# Fitting a nanobody to a PqqD family chaperone

A binder that covers a partly oily, partly charged surface has to fit nonpolar side chains closely without stranding polar groups away from water. The site considered here, on a lasso peptide biosynthesis PqqD family chaperone from Pseudonocardiaceae, posed that problem. Its helices mixed aliphatic and charged residues, while an adjacent strand offered backbone hydrogen bonds.

Target sequence: MSLELRNHVTTADADDGVALLDEISGQYWQLNGSGAQVLRLMLDGATQQDAVDLLTSRYRVTRERADEDVTLLIASLQEAGLAQ

Starting nanobody (VHH) sequence: QVQLQESGGGLVQAGGSLRLSCAASGTTVRISAVGWYRQAPGKEREFVATIEAFGLSNYADSVKGRFTISRDNAKNTVYLQMNSLKPEDTAVYYCAVRKGVTDPTLYWGQGTQVTVSS

A model of the two together, with the target as the first chain:
């Protein structure tokens, strides 16, 4: 299942991460560098397993922890109205 | 079961700073969103700040630029650094965590009183 941002959400590169701006509400969220990499990968059509592979290859994290974090990221973006 | 304990509240003069801590025990801290909320006397509980996976964070407009939420996973603790405090920040501050990855309902702490005098 691919991740898709809503129409009114734009992204902007930040120092070591990414900001997501809801252009309707004016609210924004920040993700750190590993979150930016995951977001970018999945917006390009990669699977959650691909994101987990990326995290375990680049960071000191277990596959179980990475899977949980990616699941939570997706759920949180959807609940905030940023993704579908 | 999750148990949440807030600390760091107290009396401080306007313009001062406090750092609140939320220590969690059980499994909730590892996978759930963690947030701070506050309730002034006679008002409804309101959102202050959240921090989630990958540092995903958001703040209420009234505290942006003054408050910073952070997490220390090694200590299973979330912090709220409150700077430039105003009398309007006076409230009981609660930490809250999600019950599960897909369950948005919250476990609430007991609360810690913050009083900002002018």
């Amino acid at each position: 299942m691919s991740l898709e941002l809503r129409n009114h959400v734009t992204t902007a590169d930040a120092d070591d991460g990414v900001a997501l701006l809801d252009e309707i509400s004016g609210q924004y969220w920040q993700l750190n560098g590993s979150g930016a990499q995951v977001l970018r990968l999945m917006l390009d059509g990669a699977t959650q397993q691909d994101a987990v592979d990326l995290l375990t290859s680049r960071y000191r994290v277990t596959r179980e922890r990475a899977d949980e974090d990616v699941t939570l990221l997706i759920a949180s973006l959807q609940e905030a109205g940023l993704a579908q | 079961q999750v148990q949440l304990q807030e600390s760091g509240g107290g009396l401080v003069q306007a313009g001062g700073s406090l750092r609140l801590s939320c220590a969690a025990s059980g499994t909730t801290v590892r996978i759930s969103a963690v947030g701070w909320y506050r309730q002034a006397p006679g008002k409804e509980r309101e959102f202050v700040a959240t921090i989630e996976a990958f540092g995903l964070s958001n703040y209420a407009d009234s505290v942006k630029g003054r408050f910073t939420i952070s997490r220390d996973n090694a200590k299973n603790t979330v912090y709220l650094q409150m700077n430039s405090l105003k009398p309007e920040d006076t409230a009981v501050y609660y930490c809250a965590v999600r019950k599960g990855v897909t369950d948005p309902t919250l476990y609430w702490g007991q609360g810690t009183q913050v009083t900002v005098s002018s």

Residues are numbered sequentially along each chain, not by an antibody convention. All structures and binding outcomes here are computed predictions, with no experimental measurements behind them.

In the starting model, the nanobody's CDR2 loop lay against both strand and helices. From CDR3, Arg98 formed a salt bridge with target Glu79, and Val101 rested on target Thr71 and Leu72. Each step introduced one or more mutations into the template, meaning the best design so far.

## Step 1: p.Phe54Tyr

The p.Phe54Tyr variant was predicted to engage the target far less strongly than the template did. Phe54, in CDR2, had hydrogen-bonded through its backbone to target Asn32 and packed against target Ser34, Gly35, Val38, Leu55, Asp69, Val70 and Leu73. The variant could not be placed reliably. Tyrosine adds a hydroxyl, which this largely nonpolar pocket may have lacked the room or a partner to accept.

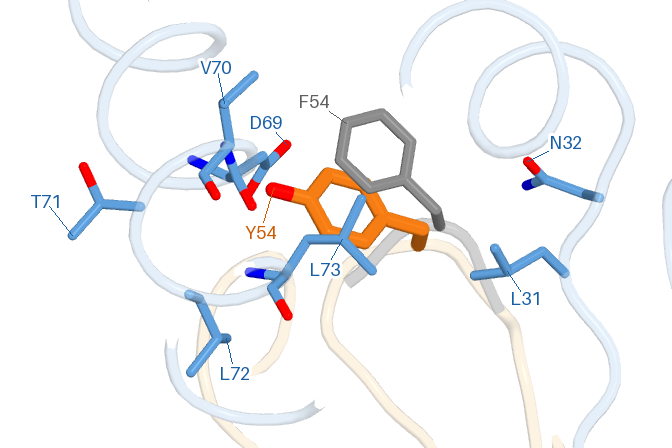
The p.Phe54Tyr variant laid onto the template's pose, with the old side chain gray, the new one orange and target residues, including Asn32, Asp69 and Leu73, blue. The close-ups each come from a single predicted structure, whose polar contacts are dashed; the description keeps to bonds found in a majority of the models.

## Step 2: p.Ile31Leu

For p.Ile31Leu, predicted binding was much lower. Ile31, in CDR1, had made no persistent target contact, and the variant gave no dependable pose, so contacts did not explain the loss. Leucine lacks isoleucine's branch at the β-carbon, which may have helped shape the loop.

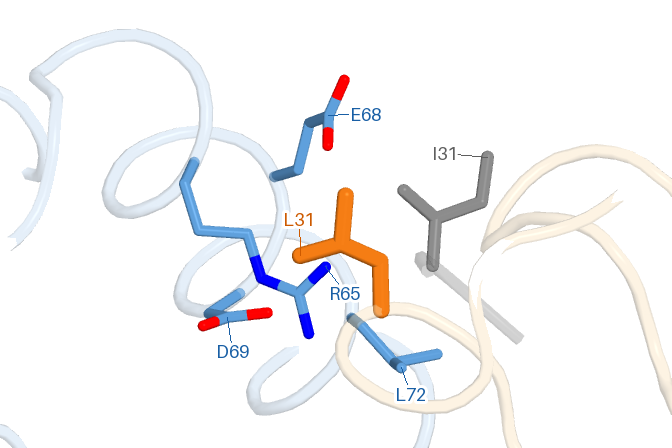
The p.Ile31Leu variant laid onto the template's pose, near target Arg65, Glu68, Asp69 and Leu72.

## Step 3: p.Ser57Tyr

What p.Ser57Tyr produced in the model was much weaker binding. Ser57, in CDR2, had paired backbone to backbone with target Gln30, whereas the variant's placement was uncertain. Such pairing requires the chains to approach closely, and a bulky ring may have obstructed them.

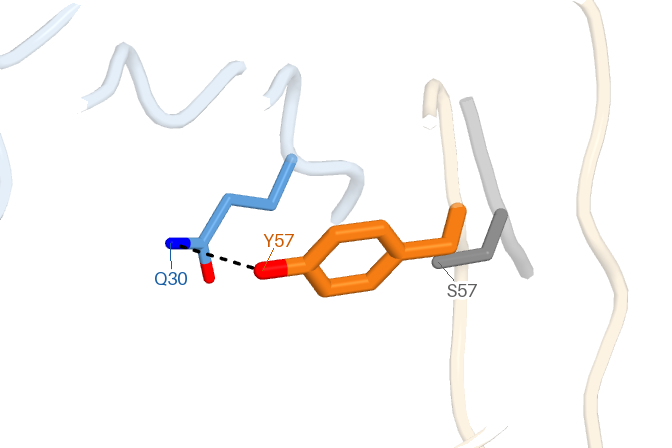
The p.Ser57Tyr mutation beside target Gln30.

## Step 4: p.Leu56Val

Adding p.Leu56Val was expected to weaken binding. Leu56, in CDR2, had packed against target Trp29 and Leu31; with valine, no convincing arrangement emerged. Valine is also nonpolar but shorter, and probably could not reach as far into this patch.

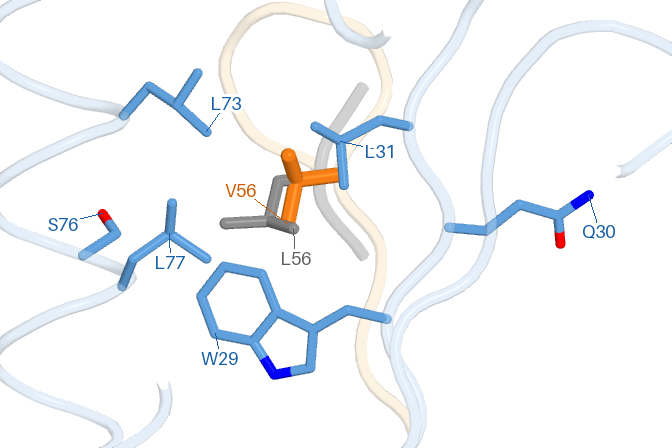
The p.Leu56Val mutation among target Trp29, Leu31, Leu73 and Leu77.

## Step 5: p.Glu52Asp

For predicted binding, p.Glu52Asp was harmful. Glu52, in CDR2, had hydrogen-bonded to target Ser76, but the variant's position could not be established. Aspartate holds the same charge on a shorter arm, which may have left it poorly solvated beside the target's leucines.

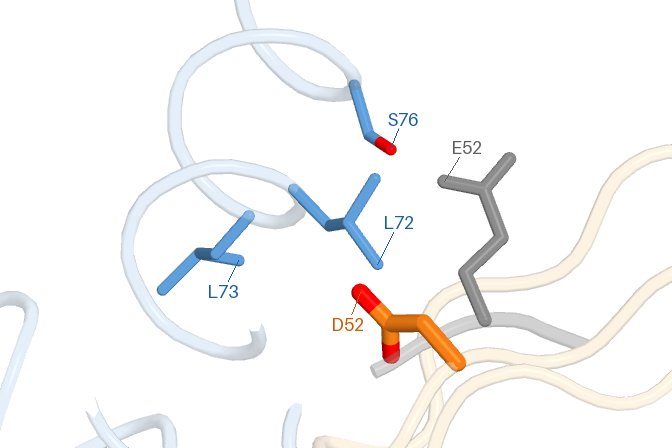
The p.Glu52Asp mutation near target Leu72, Leu73 and Ser76.

## Step 6: p.Gly55Phe

The p.Gly55Phe variant engaged the target less strongly than the template, according to the prediction. The binder's Gly55, in CDR2, had only grazed target Gln30 and Asn32, and the variant had no reliable pose. Glycine fits tight spaces and permits unusual backbone angles, and either property could have mattered.

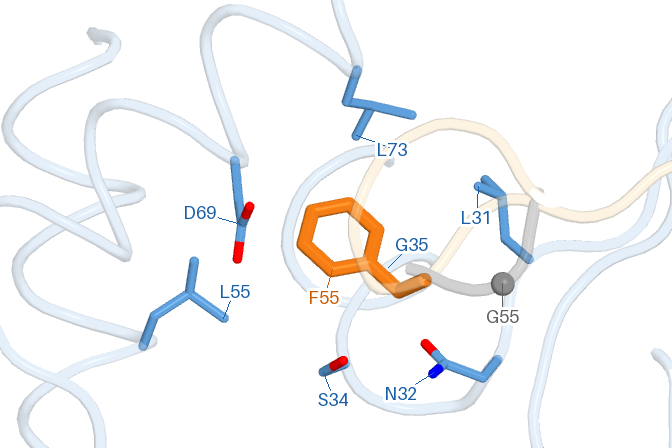
The p.Gly55Phe mutation near target Leu31, Asn32, Ser34 and Gly35.

## Step 7: p.Gly55Tyr

For p.Gly55Tyr, computed binding was lower. Glycine's light contact with target Gln30 and Asn32 again gave way to an uncertain placement. A ring fared poorly with or without a hydroxyl, suggesting a problem of bulk or backbone geometry.

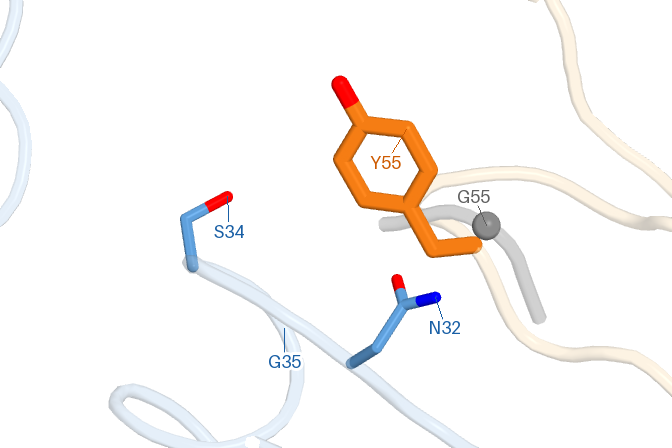
The p.Gly55Tyr mutation near target Asn32, Ser34 and Gly35.

## Step 8: p.Phe54Leu

What p.Phe54Leu produced was tighter predicted binding, and it became the template. Leu54 packed on target Asp69 and Leu73, a narrower footprint than phenylalanine's, and its backbone bonded to target Gly35 instead of Asn32. The binder's Leu56 gained contact with target Leu73, while Glu52 lost its bond to target Ser76. Taken with the tyrosine result, this suggested that a smaller nonpolar side chain let the loop settle more comfortably.

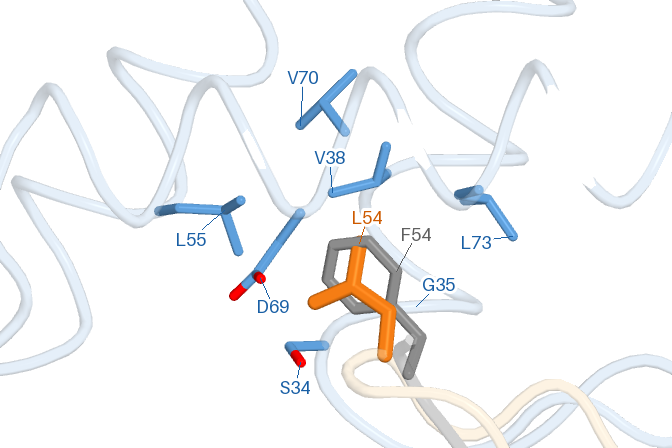
The p.Phe54Leu mutation among target Gly35, Val38, Asp69 and Leu73.

## Step 9: p.Gly100Ser

Adding p.Gly100Ser was predicted to weaken binding. Neither residue at this CDR3 position touched the target consistently. The binder's Glu52 regained target Ser76, and its Ala53 and Leu54 picked up target Leu72 and Val38, respectively. However, Arg98 left target Leu72, and Val101 left target Glu68 and Thr71. On this template, restricting the backbone may have displaced CDR3 at a net cost.

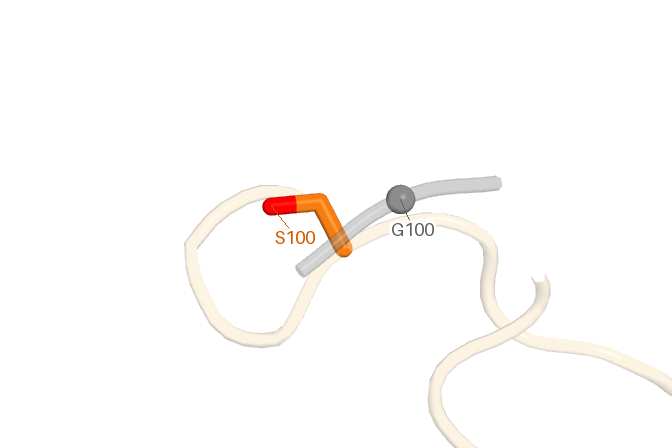
The p.Gly100Ser mutation, with no target residue close enough to draw.

## Step 10: p.Thr102Lys

In the prediction, p.Thr102Lys was harmful to binding. Position 102, in CDR3, had no stable target contact before or after. The binder's Arg98 lost its packing on target Leu72, as did Val101 on target Glu68 and Thr71, pointing to an indirect disturbance of the loop in this template.

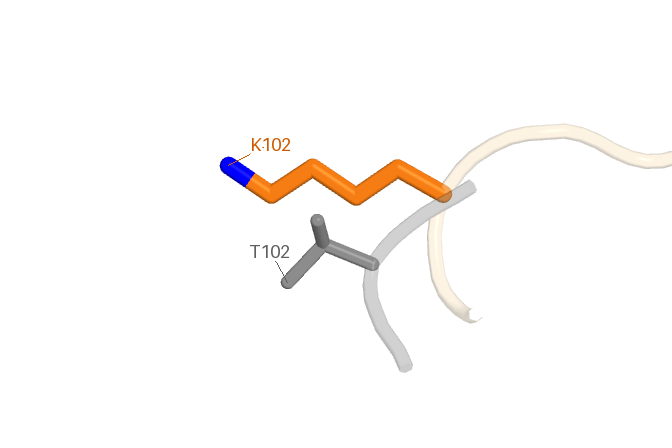
The p.Thr102Lys mutation, with no target residue within drawing range.

## Step 11: p.Glu52Ala

The p.Glu52Ala variant was predicted to engage the target more strongly than the template, and replaced it. Glu52 had by then only brushed target Leu31, Leu72, Leu73 and Ser76; alanine brushed just Ser76. The binder's Ile31 now packed on target Glu68 and Leu72, and Ala53 on Leu72. Leu54 gave up its backbone bond to target Gly35, while Arg98 and Val101 lost target Leu72 and Glu68, respectively.

Aspartate had kept the charge, whereas alanine removed it. The likely benefit was no longer having to strip water from a carboxylate beside nonpolar residues.

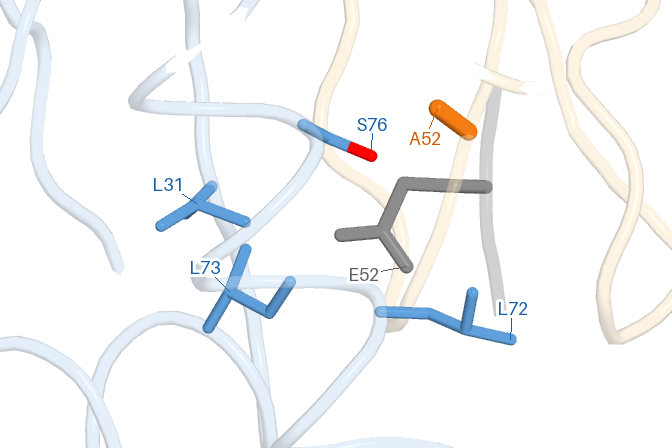
The p.Glu52Ala mutation near target Leu31, Leu72, Leu73 and Ser76.

## Step 12: p.Ile31Thr, p.Ala33Val and p.Lys99Arg

For p.Ile31Thr, p.Ala33Val and p.Lys99Arg together, predicted binding was higher, and all were carried forward. Thr31 kept isoleucine's packing on target Glu68 and Leu72 and, unlike the earlier leucine, its β-branch. Positions 33 in CDR1 and 99 in CDR3 had no lasting target contact in either form. The contacts did not account for the gain, and no single mutation could be credited.

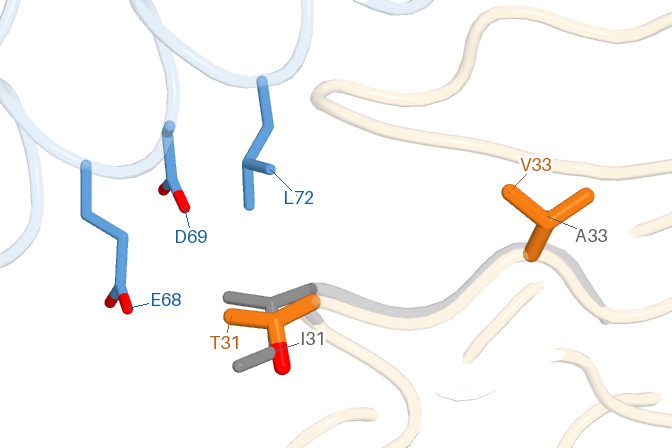
The p.Ile31Thr and p.Ala33Val mutations, with target Glu68, Asp69 and Leu72.

## Step 13: p.Tyr59Gln

What p.Tyr59Gln produced was essentially unaltered predicted binding, so the template stayed. Tyr59, in CDR2, had packed on target Gln30, whereas glutamine only skimmed target Tyr28 and Gln30. The binder's Ser57 also lost a side-chain bond to that glutamine's backbone. Neither interaction appeared essential.

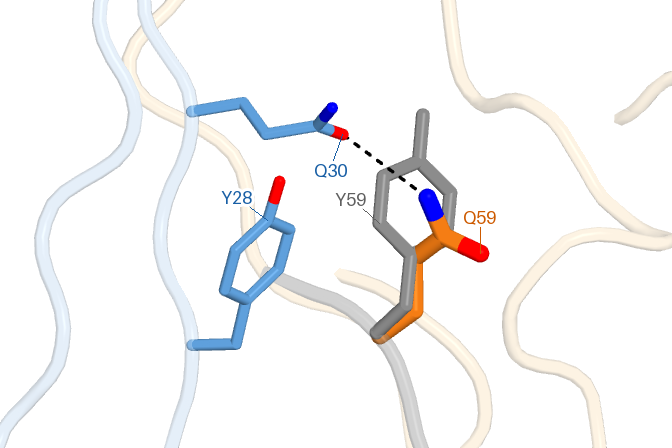
The p.Tyr59Gln mutation beside target Tyr28 and Gln30.

## Step 14: p.Arg30Lys, p.Tyr59His and p.Thr102Asp

Adding p.Arg30Lys, p.Tyr59His and p.Thr102Asp was expected to make binding much weaker. Arg30, in CDR1, had packed on target Arg65 and Asp69 and formed salt bridges with target Glu68 and Asp69. Lysine kept only the Asp69 bridge and the unfavorable proximity to Arg65's positive charge. His59 merely grazed target Tyr28 and Gln30, and Asp102 lost threonine's faint contact with target Glu79.

The binder's Arg98 gained a bridge to Glu79, but Thr31 lost target Glu68, Leu54 lost target Val38, and Ser57 lost its side-chain bond. Arginine's broad guanidinium group may span neighboring acids better than lysine's amine, although these mutations were not separated.

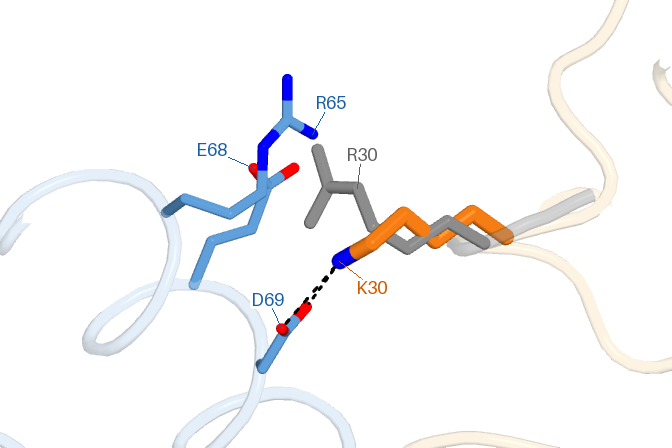
The p.Arg30Lys mutation facing target Arg65, Glu68 and Asp69.

## Step 15: p.Gly100Ser

For predicted binding, p.Gly100Ser on this template was beneficial, and it was kept. Position 100 still made no regular target contact, but the binder's Arg98 gained a salt bridge with target Glu79. The same mutation had been unfavorable in step 9, so its effect on CDR3 geometry probably depended on the mutations adopted in between.

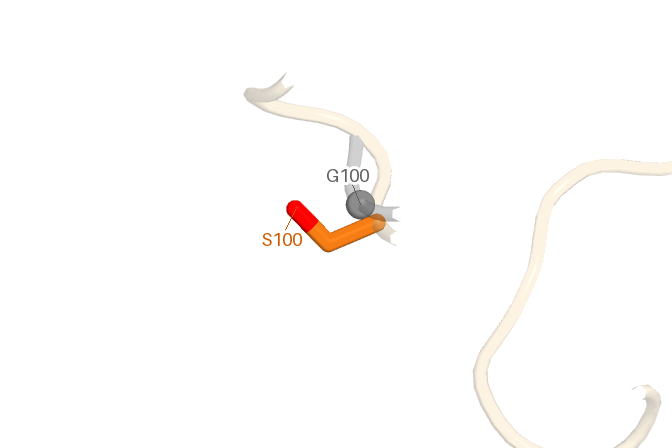
The p.Gly100Ser mutation, with no target residue near enough to show.

## Step 16: p.Ser57Thr, p.Val101Leu and p.Thr102Lys

The variant carrying p.Ser57Thr, p.Val101Leu and p.Thr102Lys was predicted to engage the target less strongly than the template did. Thr57 preserved serine's hydrogen bonding to target Gln30, and position 102 remained out of steady contact. Val101 had packed on target Ala75, Ser76 and Glu79, but leucine retained only Ala75. A poorer fit against the helix was a plausible, though unisolated, cause.

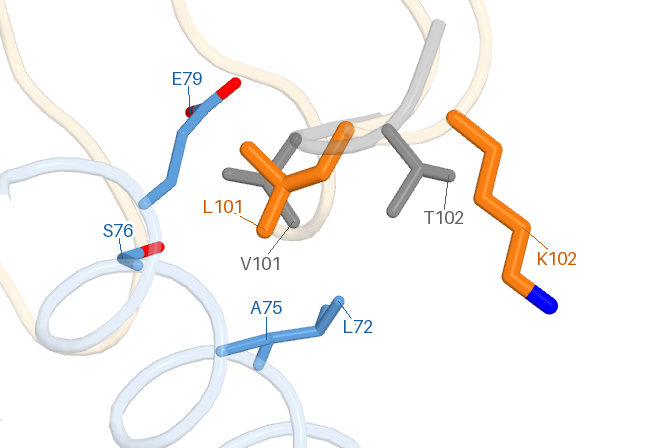
The p.Val101Leu and p.Thr102Lys mutations, with target Leu72, Ala75, Ser76 and Glu79.

## Step 17: p.Thr102Lys

For p.Thr102Lys alone, computed binding was roughly steady, and the template was retained. Lysine lightly touched target Thr71 and Ala75, where threonine had made no consistent contact. Its cost in step 10 thus seemed specific to that template, and the loss in step 16 more likely involved binder position 57 or 101.

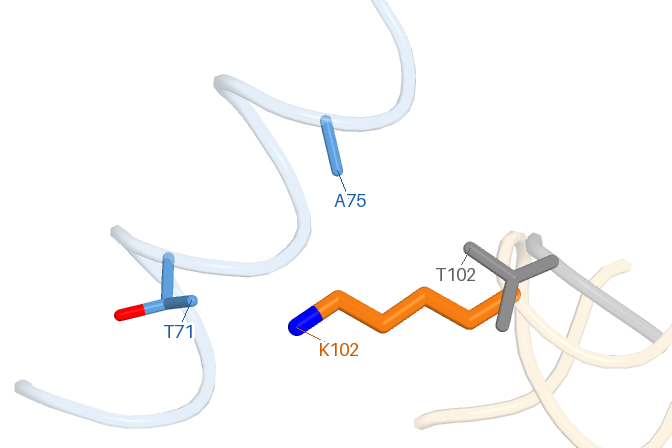
The p.Thr102Lys mutation near target Thr71 and Ala75.

## Step 18: p.Ser32Asn

What p.Ser32Asn produced was much weaker predicted binding. Neither residue at this CDR1 position contacted the target steadily, leaving the result unexplained by the interface. The larger amide may have disturbed the loop carrying Arg30 and Thr31.

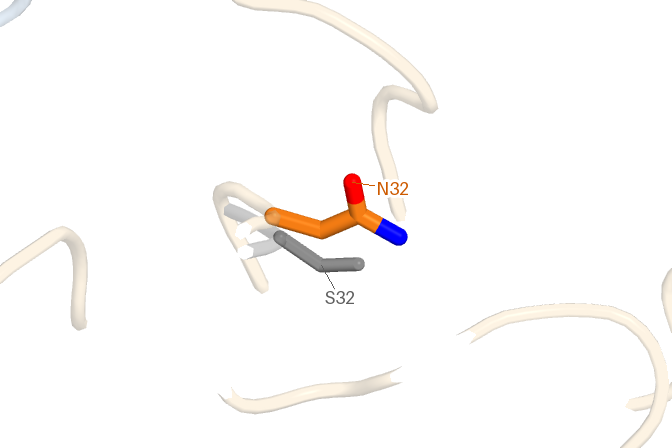
The p.Ser32Asn mutation, with no target residue close enough to appear.

## The resulting design

The best design came from step 15 and carried p.Ile31Thr, p.Ala33Val, p.Glu52Ala, p.Phe54Leu, p.Lys99Arg and p.Gly100Ser. It was predicted to bind far better than the starting nanobody, with a confidently modelled interface.

Final sequence: QVQLQESGGGLVQAGGSLRLSCAASGTTVRTSVVGWYRQAPGKEREFVATIAALGLSNYADSVKGRFTISRDNAKNTVYLQMNSLKPEDTAVYYCAVRRSVTDPTLYWGQGTQVTVSS

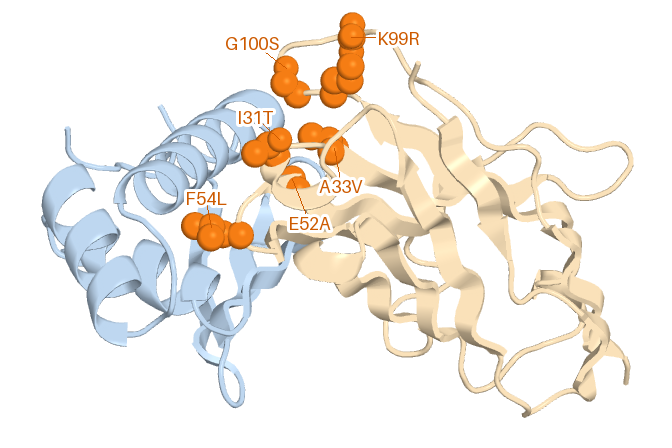
The final complex, with the target pale blue, the binder pale orange and side chains that differ from the start as orange spheres.

## What this target wants from a binder

The predictions favored a compact, aliphatic CDR2 core. Leu54 packed on target Gly35, Val38, Asp69 and Leu73, and Ala53 on target Leu72 and Leu73. Leu56 reached across target Trp29, Leu31, Leu73, Ser76 and Leu77, while position 52 did best small and uncharged. Along the target's strand, the small Ser57 and polar Asn58 bonded to the backbone of Gln30 and Tyr28, respectively, and framework Lys64 rested on Tyr28.

Around that core, the models favored arginines facing acids: Arg30 toward target Glu68 and Asp69, and Arg98 toward target Glu79. The β-branched Thr31 lay on target Glu68 and Leu72, and Val101 on target Ala75, Ser76 and Glu79.

The predictions argued against aromatic rings at binder positions 54, 55 and 57, acids at 52, shortening Leu56, leucine at 31 and asparagine at 32. Serine at 100 was favored only on the later template, so residues that shape a loop are best judged together with the rest of the design.